Reading a nanobody interface on a Vibrio vulnificus phosphatase

The starting design is a 112-residue nanobody that sits against a phosphatase from Vibrio vulnificus, using its framework as well as its three CDR loops. Structures and effects on binding alike are computational calls, and none has been measured.

Target sequence, possibly one domain of the protein: MNILFVCSRNKLRSPTGEAVFANSSDMEVRSAGISNDAQVPVSVEDVEWADVIFVMEQSQKSKLIKKFRGQINRQRIICLGIPDIYKYMDPELVEIFKRKVPQYL

Starting nanobody: EVQLVESGGGLVQAGGSLRLSCVASGITSELIFAAWYRQPPGNERDWVATIMDDETFEADSVKGRFTVSRDNAKNTLYLQMNSLEPEDTATYYCWDNRNRIWGQGTLVTVSS

Modelled complex:
Amino acid sequence: MNILFVCSRNKLRSPTGEAVFANSSDMEVRSAGISNDAQVPVSVEDVEWADVIFVMEQSQKSKLIKKFRGQINRQRIICLGIPDIYKYMDPELVEIFKRKVPQYL
Amino acid sequence: EVQLVESGGGLVQAGGSLRLSCVASGITSELIFAAWYRQPPGNERDWVATIMDDETFEADSVKGRFTVSRDNAKNTLYLQMNSLEPEDTATYYCWDNRNRIWGQGTLVTVSS
């Protein structure tokens, strides 16, 4: 199962999701950002590779669908509802990922 | 082709130190967002430390003992490991987020 975590700039939330789930043998995990100035911007290849795409906020889901309309078909795109208030690997953020992500797998 | 090659692993006694290196080849971009993970024998891979831009992050289990650093001129990521404990025994892997690649790993064995 190929999982892509997406936030705006790929610095805080999406890399935390990647790090939390990087240990699973049943999953391949990536992170990226929807903004053009992200550390790793979401690519066409990322969208085509993914089975499940987790976004942090509804606005990111809307932007993702708008930018990649031609490549979205089988992917599940899920908004986790995680606000931009956490640092990378914040224990509270880690716990949120551990609680929410498995519900959709 | 982009490759990451880890080195510096080996056998060390508890309380000792090691410095791991991860050399990136076949790329011209900096290791702006890179991390160390470790896989203890018979266990899953765990996050150890990350460097992102100029900021570093360490897992609680290694905080104060391990330091991640980067030398952009050499395209090399380092992990300085001090006060090593037997529980630190693992294969250590480097990860580069931009190229989405893992190294092959370097084994660290800490004996009591």

Residues are numbered sequentially along each chain, without an antibody numbering scheme. The binder's Trp47, Thr50, Met52 and Phe57 gather around the target's loop residue Tyr88. Its framework residues Tyr37, Glu44 and Arg45 lie against the target's Ala22 and Asn23, while CDR3 reaches the target's Asn10, Glu18, Arg30, Ser31 and Asp46. Each round makes a substitution in the baseline, the best design so far.

Round 1 tries Asn97→Tyr in CDR3, where the asparagine hydrogen-bonds to the target's Asn10. How does this rate as a change to binding?

Prediction: Beneficial, most likely, and Tyr97 enters the baseline. The ring rests on the target's helical Glu18, and the binder's Phe33 gains contact with target Val40. Added packing may outweigh losing the Asn10 bond and a salt bridge from binder Asp53 to target Lys11.

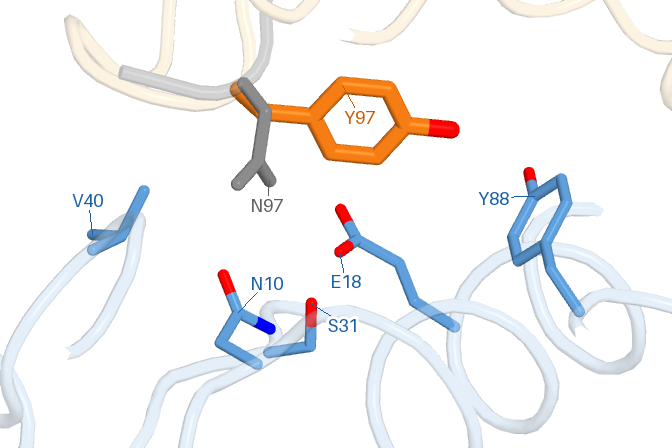
Asn97→Tyr near the target's Asn10 and Glu18, with the old side chain gray, the new one orange and target residues blue. Dashes in these pictures mark polar contacts in a single prediction; the discussion ignores those that don't recur across predictions.

Round 2 tries Tyr97→Ile, replacing the ring that lies on the target's Glu18. Does the association become less stable?

Prediction: Yes, much less stable, so Tyr97 stays. Isoleucine only grazes Glu18, and the binder's Phe33 leaves target Pro15 and Val40. A short, branched side chain probably cannot span the gap.

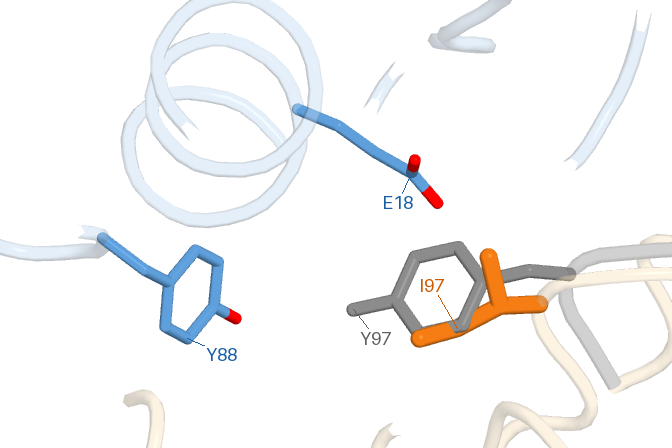
Tyr97→Ile with the target's Glu18 and Tyr88.

Round 3 tries Phe33→His in CDR1, where the phenyl ring touches the target's Pro15, Gln39 and Val40. Does stronger binding result?

Prediction: No, binding weakens greatly, and Phe33 remains. Histidine hydrogen-bonds to Gln39 but gives up Pro15 and Val40. A polar ring seems a poor exchange for a nonpolar one here.

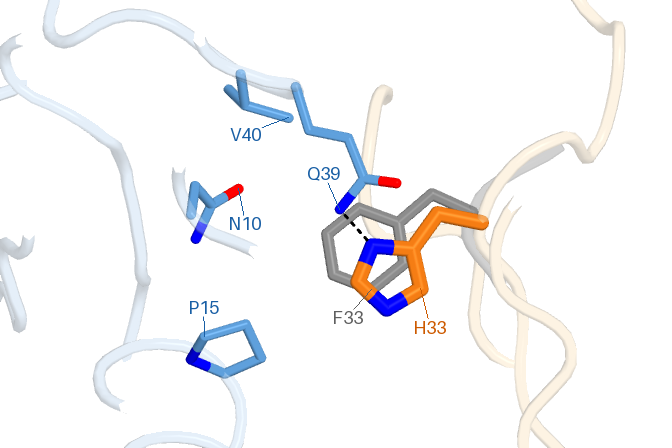
Phe33→His with the target's Pro15, Gln39 and Val40.

Round 4 tries Thr50→Ile in CDR2. The threonine both touches and hydrogen-bonds to the target's Tyr88. Would the variant be preferred for engaging the target?

Prediction: No, the baseline binds far better. The variant has no reliable pose from which to read contacts. Isoleucine keeps threonine's branching but trades its hydroxyl for bulk, which plausibly spoils the fit with Tyr88.

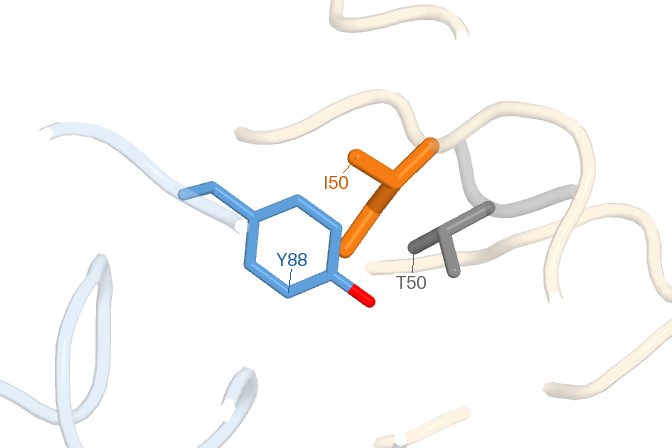
Thr50→Ile beside the target's Tyr88.

Round 5 tries Tyr97→Arg, again replacing the ring on the target's Glu18. What is the verdict on binding?

Prediction: Beneficial, most likely, so Arg97 is carried forward. It lies along the target's Pro15 and Glu18 and hydrogen-bonds to Asn10 and Gln39. Arginine's long stem and broad polar tip appear to combine packing with bonding. The binder's Tyr37, Trp95 and Trp102 also gain contacts, though its Phe33 leaves target Pro15 and Val40.

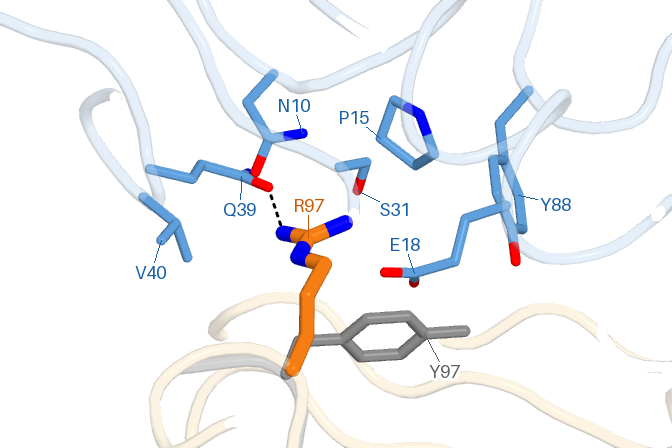
Tyr97→Arg among the target's Asn10, Pro15, Glu18 and Gln39.

Round 6 repeats Thr50→Ile with Arg97 in place, removing the hydroxyl that bonds to the target's Tyr88. Is the complex destabilized?

Prediction: Yes, severely, and Thr50 stays. Again no dependable pose emerges, which suggests that Arg97 cannot make up for a disturbance at Tyr88.

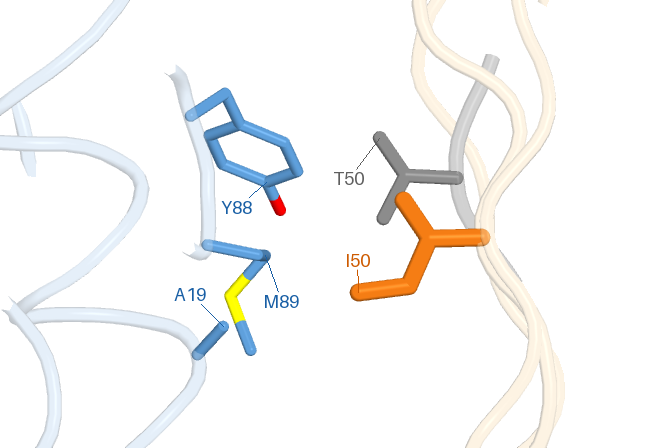
Thr50→Ile with the target's Ala19, Tyr88 and Met89.

Round 7 tries Thr50→Phe, offering the target's Tyr88 an aromatic neighbor in place of its hydrogen-bond partner. Does this bring stronger binding?

Prediction: No, binding is far weaker, and the baseline stands. The binder's placement is uncertain. Aromatic rings can stack, but there may be no room for another among the binder side chains around Tyr88.

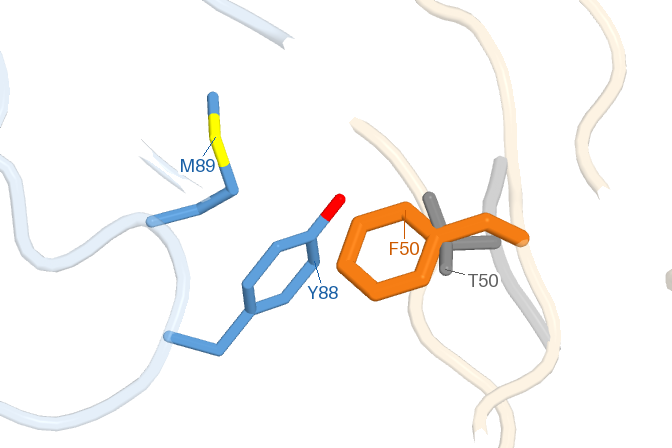
Thr50→Phe, laid onto the earlier design's pose, with the target's Tyr88 and Met89.

Round 8 tries Arg100→Asn in CDR3. The arginine forms a salt bridge with the target's Asp46, bonds to the Ser31 backbone and rests against Arg30 despite their like charges. Would the variant be favored?

Prediction: No, the baseline binds much better. Asparagine bonds to target Glu28 instead, and framework contacts rearrange. Relieving the repulsion apparently does not repay the lost salt bridge and backbone bond.

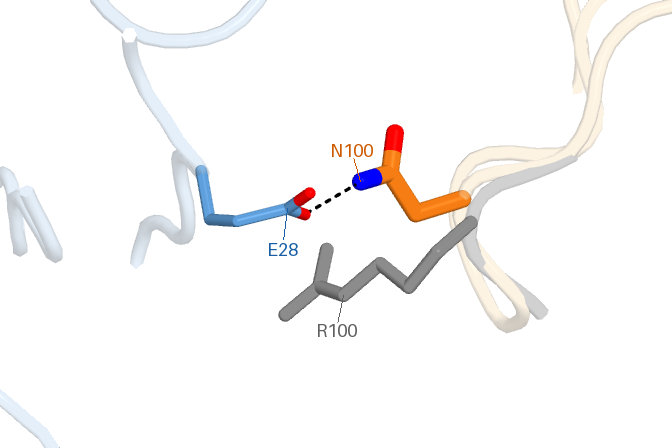
Arg100→Asn with the target's Glu28, the old binder laid onto the new pose.

Round 9 tries Thr50→Met at the binder's hydrogen bond to target Tyr88. How does it rate for binding?

Prediction: Very harmful, most likely, so threonine is kept. Even this flexible side chain yields no trustworthy pose. Every replacement so far is both larger and without a hydroxyl, so crowding and the missing bond cannot be told apart.

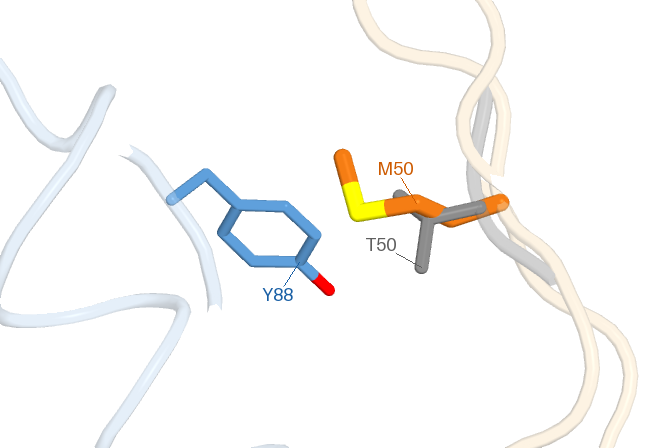
Thr50→Met, laid onto the earlier design's pose, beside the target's Tyr88.

Round 10 tries Arg97→Met. The arginine bonds to the target's Asn10 and Gln39 and lies on Pro15 and Glu18. Does the association lose stability?

Prediction: Yes, it becomes less stable, and Arg97 stays. Methionine merely brushes the target's Pro15, Glu18, Gln39 and Val40. It has much of the length but no polar tip, which probably accounts for the loss.

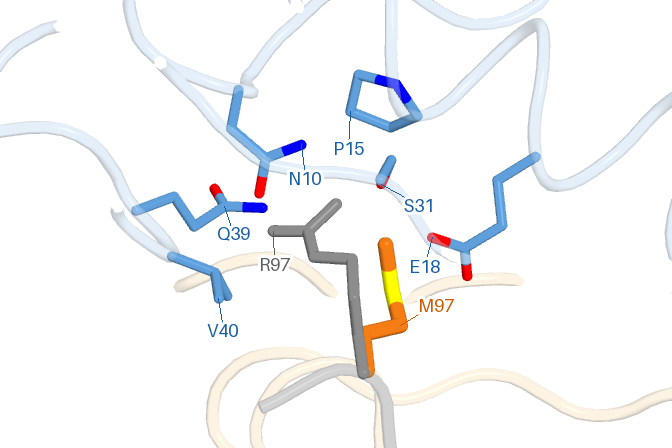
Arg97→Met with the target's Pro15, Glu18, Gln39 and Val40.

Round 11 tries Arg97→Gln, putting a neutral amide in place of the group that links the target's Asn10 and Gln39. Is binding stronger?

Prediction: No, it weakens greatly, and arginine is retained. Glutamine bonds to target Asn10 and Ser31 and touches Val40, but leaves Pro15, Glu18 and Gln39. Hydrogen bonds alone seem insufficient, although the contacts do not clearly explain why it fares worse than methionine.

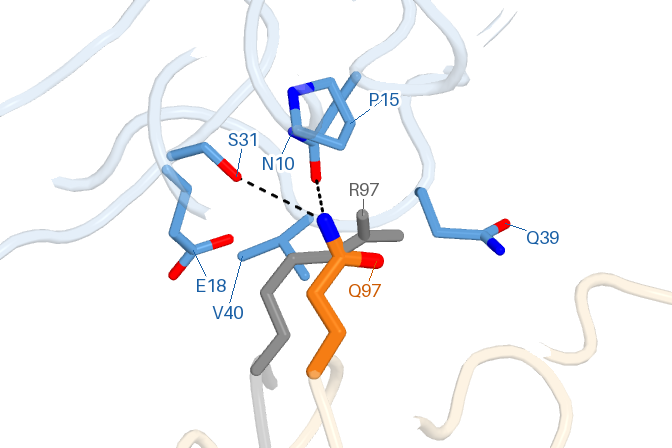
Arg97→Gln with the target's Asn10, Ser31, Gln39 and Val40.

Round 12 tries Arg97→Lys, keeping a positive charge where arginine meets the target's Asn10, Pro15, Glu18 and Gln39. Would lysine be preferred?

Prediction: No, the baseline binds better. Lysine forms a salt bridge with Glu18 and bonds to target Asn10 and Ser31, yet misses Pro15 and Gln39. Arginine's wider, flat tip may matter beyond its charge.

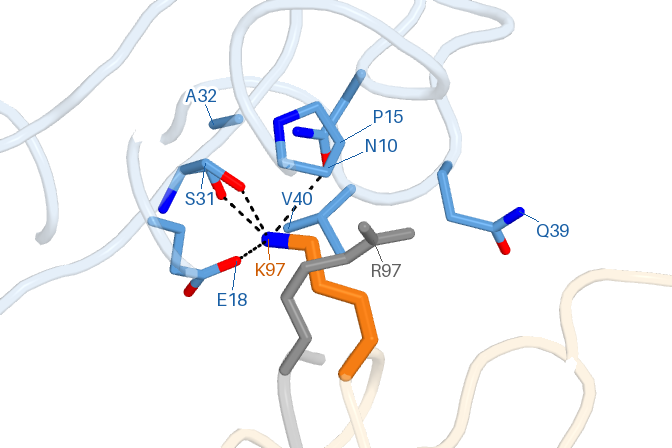
Arg97→Lys with the target's Asn10, Glu18, Ser31 and Gln39.

Round 13 tries Arg100→Asp, reversing the charge that sits beside the target's Arg30 and pairs with its Asp46. How should the effect on binding be rated?

Prediction: Very harmful, most likely, and Arg100 stays. The variant cannot be placed with confidence. Aspartate could in principle attract Arg30, but it is short and would probably be repelled by Asp46.

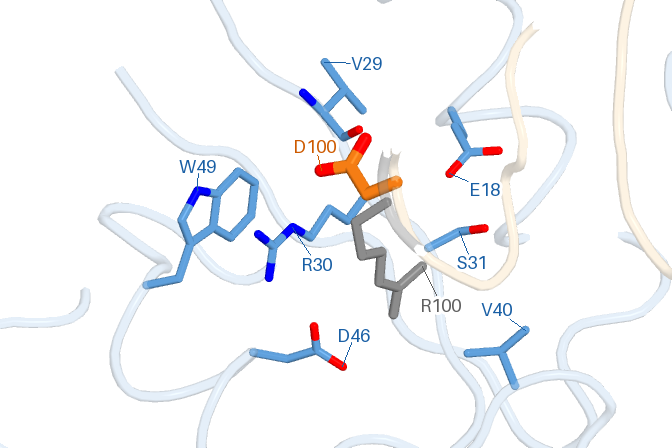
Arg100→Asp, laid onto the earlier design's pose, with the target's Arg30, Ser31 and Asp46.

Round 14 tries Met52→Gln in CDR2, where methionine rests on the target's Pro15 and Tyr88. Is the association less stable?

Prediction: Yes, by a wide margin, so Met52 remains. Glutamine turns to the target's Lys11 and bonds to its backbone, while framework contacts with target Ala19 and Asn23 are lost. The two target rings probably favor a nonpolar partner.

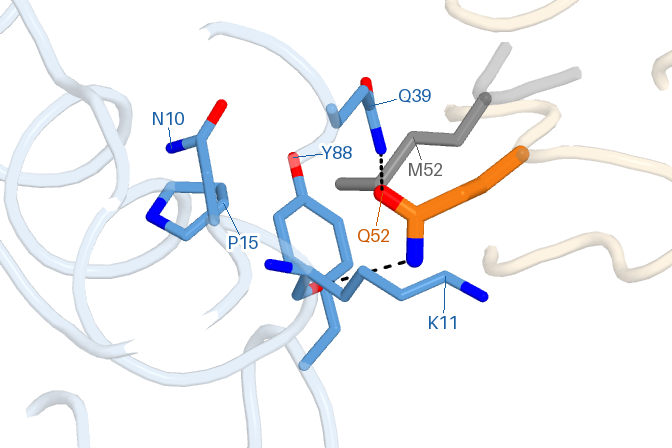
Met52→Gln with the target's Lys11, Pro15 and Tyr88.

Round 15 tries Phe33→Leu. In this baseline the ring touches just the target's Gln39. Does binding strengthen?

Prediction: Yes, stronger binding results, and Leu33 joins the baseline. Leucine keeps the Gln39 contact, and the binder's Asp53 now hydrogen-bonds to that residue too. A smaller nonpolar side chain may give its neighbors room to settle.

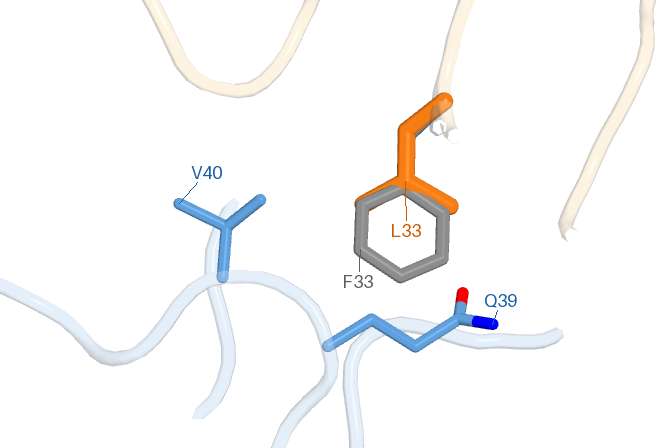
Phe33→Leu with the target's Gln39 and Val40.

Round 16 tries Arg97→Asn, restoring the starting residue. Arginine now bonds to the target's Asn10 and Gln39, touches Pro15 and Val40, and forms a salt bridge with Glu18. Would the variant engage the target better?

Prediction: No, the baseline binds far better. Asparagine makes only a bond to the target's Ser31 backbone, and the binder's Leu33 and Asp53 lose Gln39. It looks too short to tie this site together.

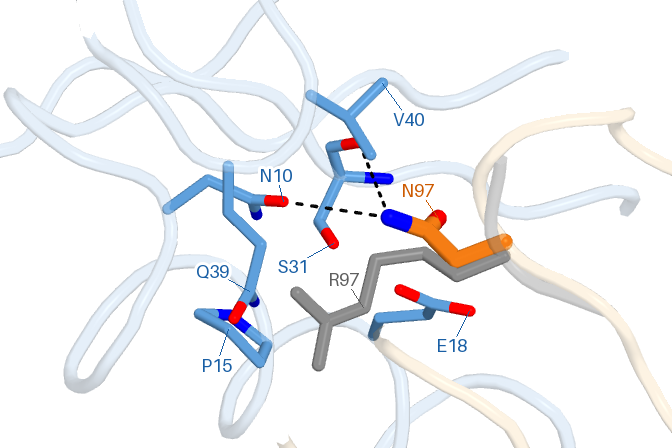
Arg97→Asn with the target's Asn10, Glu18, Ser31 and Gln39.

Round 17 tries Arg100→His, at the position that engages the target's Arg30, Ser31 and Asp46. How does this rate for binding?

Prediction: Very harmful, most likely, leaving the baseline unchanged. Histidine touches and bonds to Arg30 but loses Ser31 and Asp46. Like asparagine and aspartate, it presumably lacks the reach and steady positive charge needed.

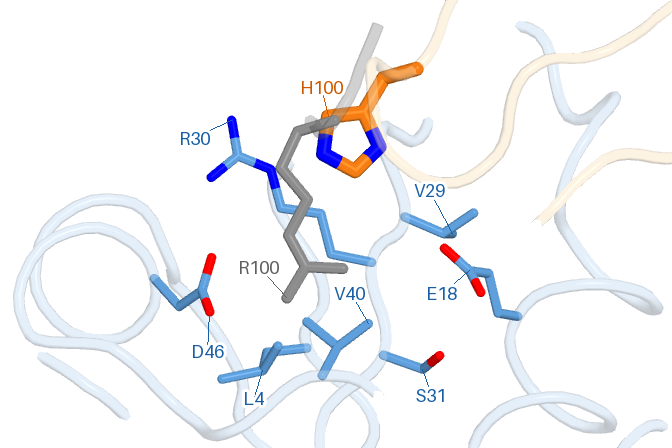
Arg100→His with the target's Arg30, Ser31 and Asp46.

Round 18 revisits Arg97→Lys with Leu33 present, replacing the arginine that spans the target's Asn10, Pro15, Glu18, Gln39 and Val40. Does stability fall?

Prediction: Yes, sharply, and Arg97 stays. Lysine keeps the Glu18 salt bridge but again misses Pro15 and Gln39. The binder's Asp53 also loses Gln39, and its Trp95 no longer packs against Glu18. The steeper drop than in round 12 may mean that this baseline depends more on arginine's shape.

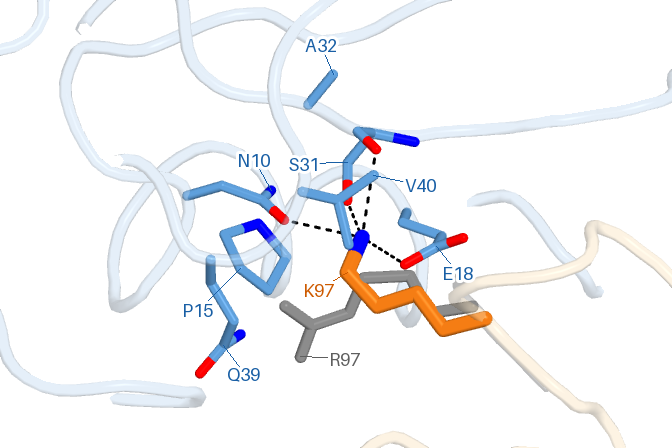
Arg97→Lys with the target's Pro15, Glu18, Ser31 and Gln39.

Round 19 tries Leu33→Lys, where leucine lies against the target's Gln39. Is binding stronger than the baseline's?

Prediction: No, binding weakens, so Leu33 is kept. Lysine adds a hydrogen bond to Gln39, but the binder's Arg97 loses packing on target Asn10 and Pro15. A nearby positive charge may unsettle that arginine, and, as with histidine, a bond to Gln39 does not seem to compensate.

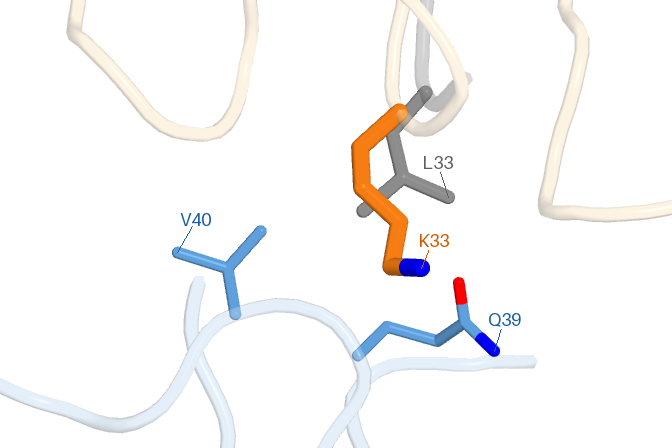
Leu33→Lys with the target's Gln39 and Val40.

The best design overall is Phe33→Leu + Asn97→Arg. It has a confidently modelled interface and is predicted to bind far better than the start.

Final nanobody: EVQLVESGGGLVQAGGSLRLSCVASGITSELILAAWYRQPPGNERDWVATIMDDETFEADSVKGRFTVSRDNAKNTLYLQMNSLEPEDTATYYCWDRRNRIWGQGTLVTVSS

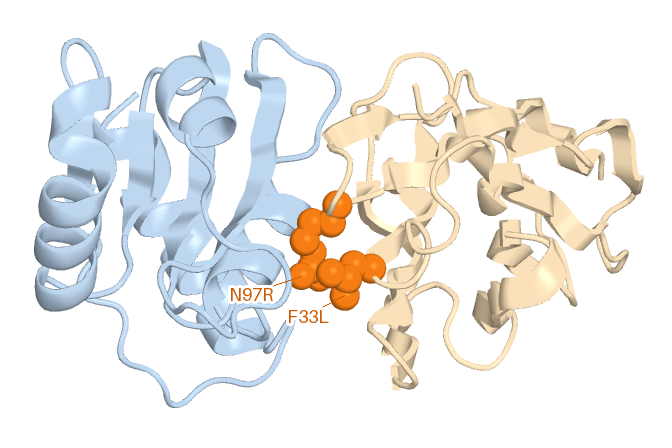
The whole final complex, with the target pale blue, the binder pale orange and the side chains that differ from the start as orange spheres.

For this target, the predictions favor arginine at two binder positions. At 97 it spans the target's Asn10, Pro15, Glu18, Gln39 and Val40, and even lysine is an inferior stand-in. At 100 it reaches the target's Asp46 and Ser31 backbone, which appears worth the like charge of Arg30. Around the target's Tyr88, the predictions favor small, hydroxyl-bearing threonine at binder position 50 and nonpolar methionine at 52. Beside target Gln39, they favor a modest nonpolar side chain, leucine, at 33. The binder's Tyr37, Trp47, Phe57, Trp95 and Trp102 supply further packing, though these positions are untested.

The predictions disfavor shortening either arginine, adding nonpolar bulk at 50, and placing polar side chains at 33 or 52, even when they make a new hydrogen bond.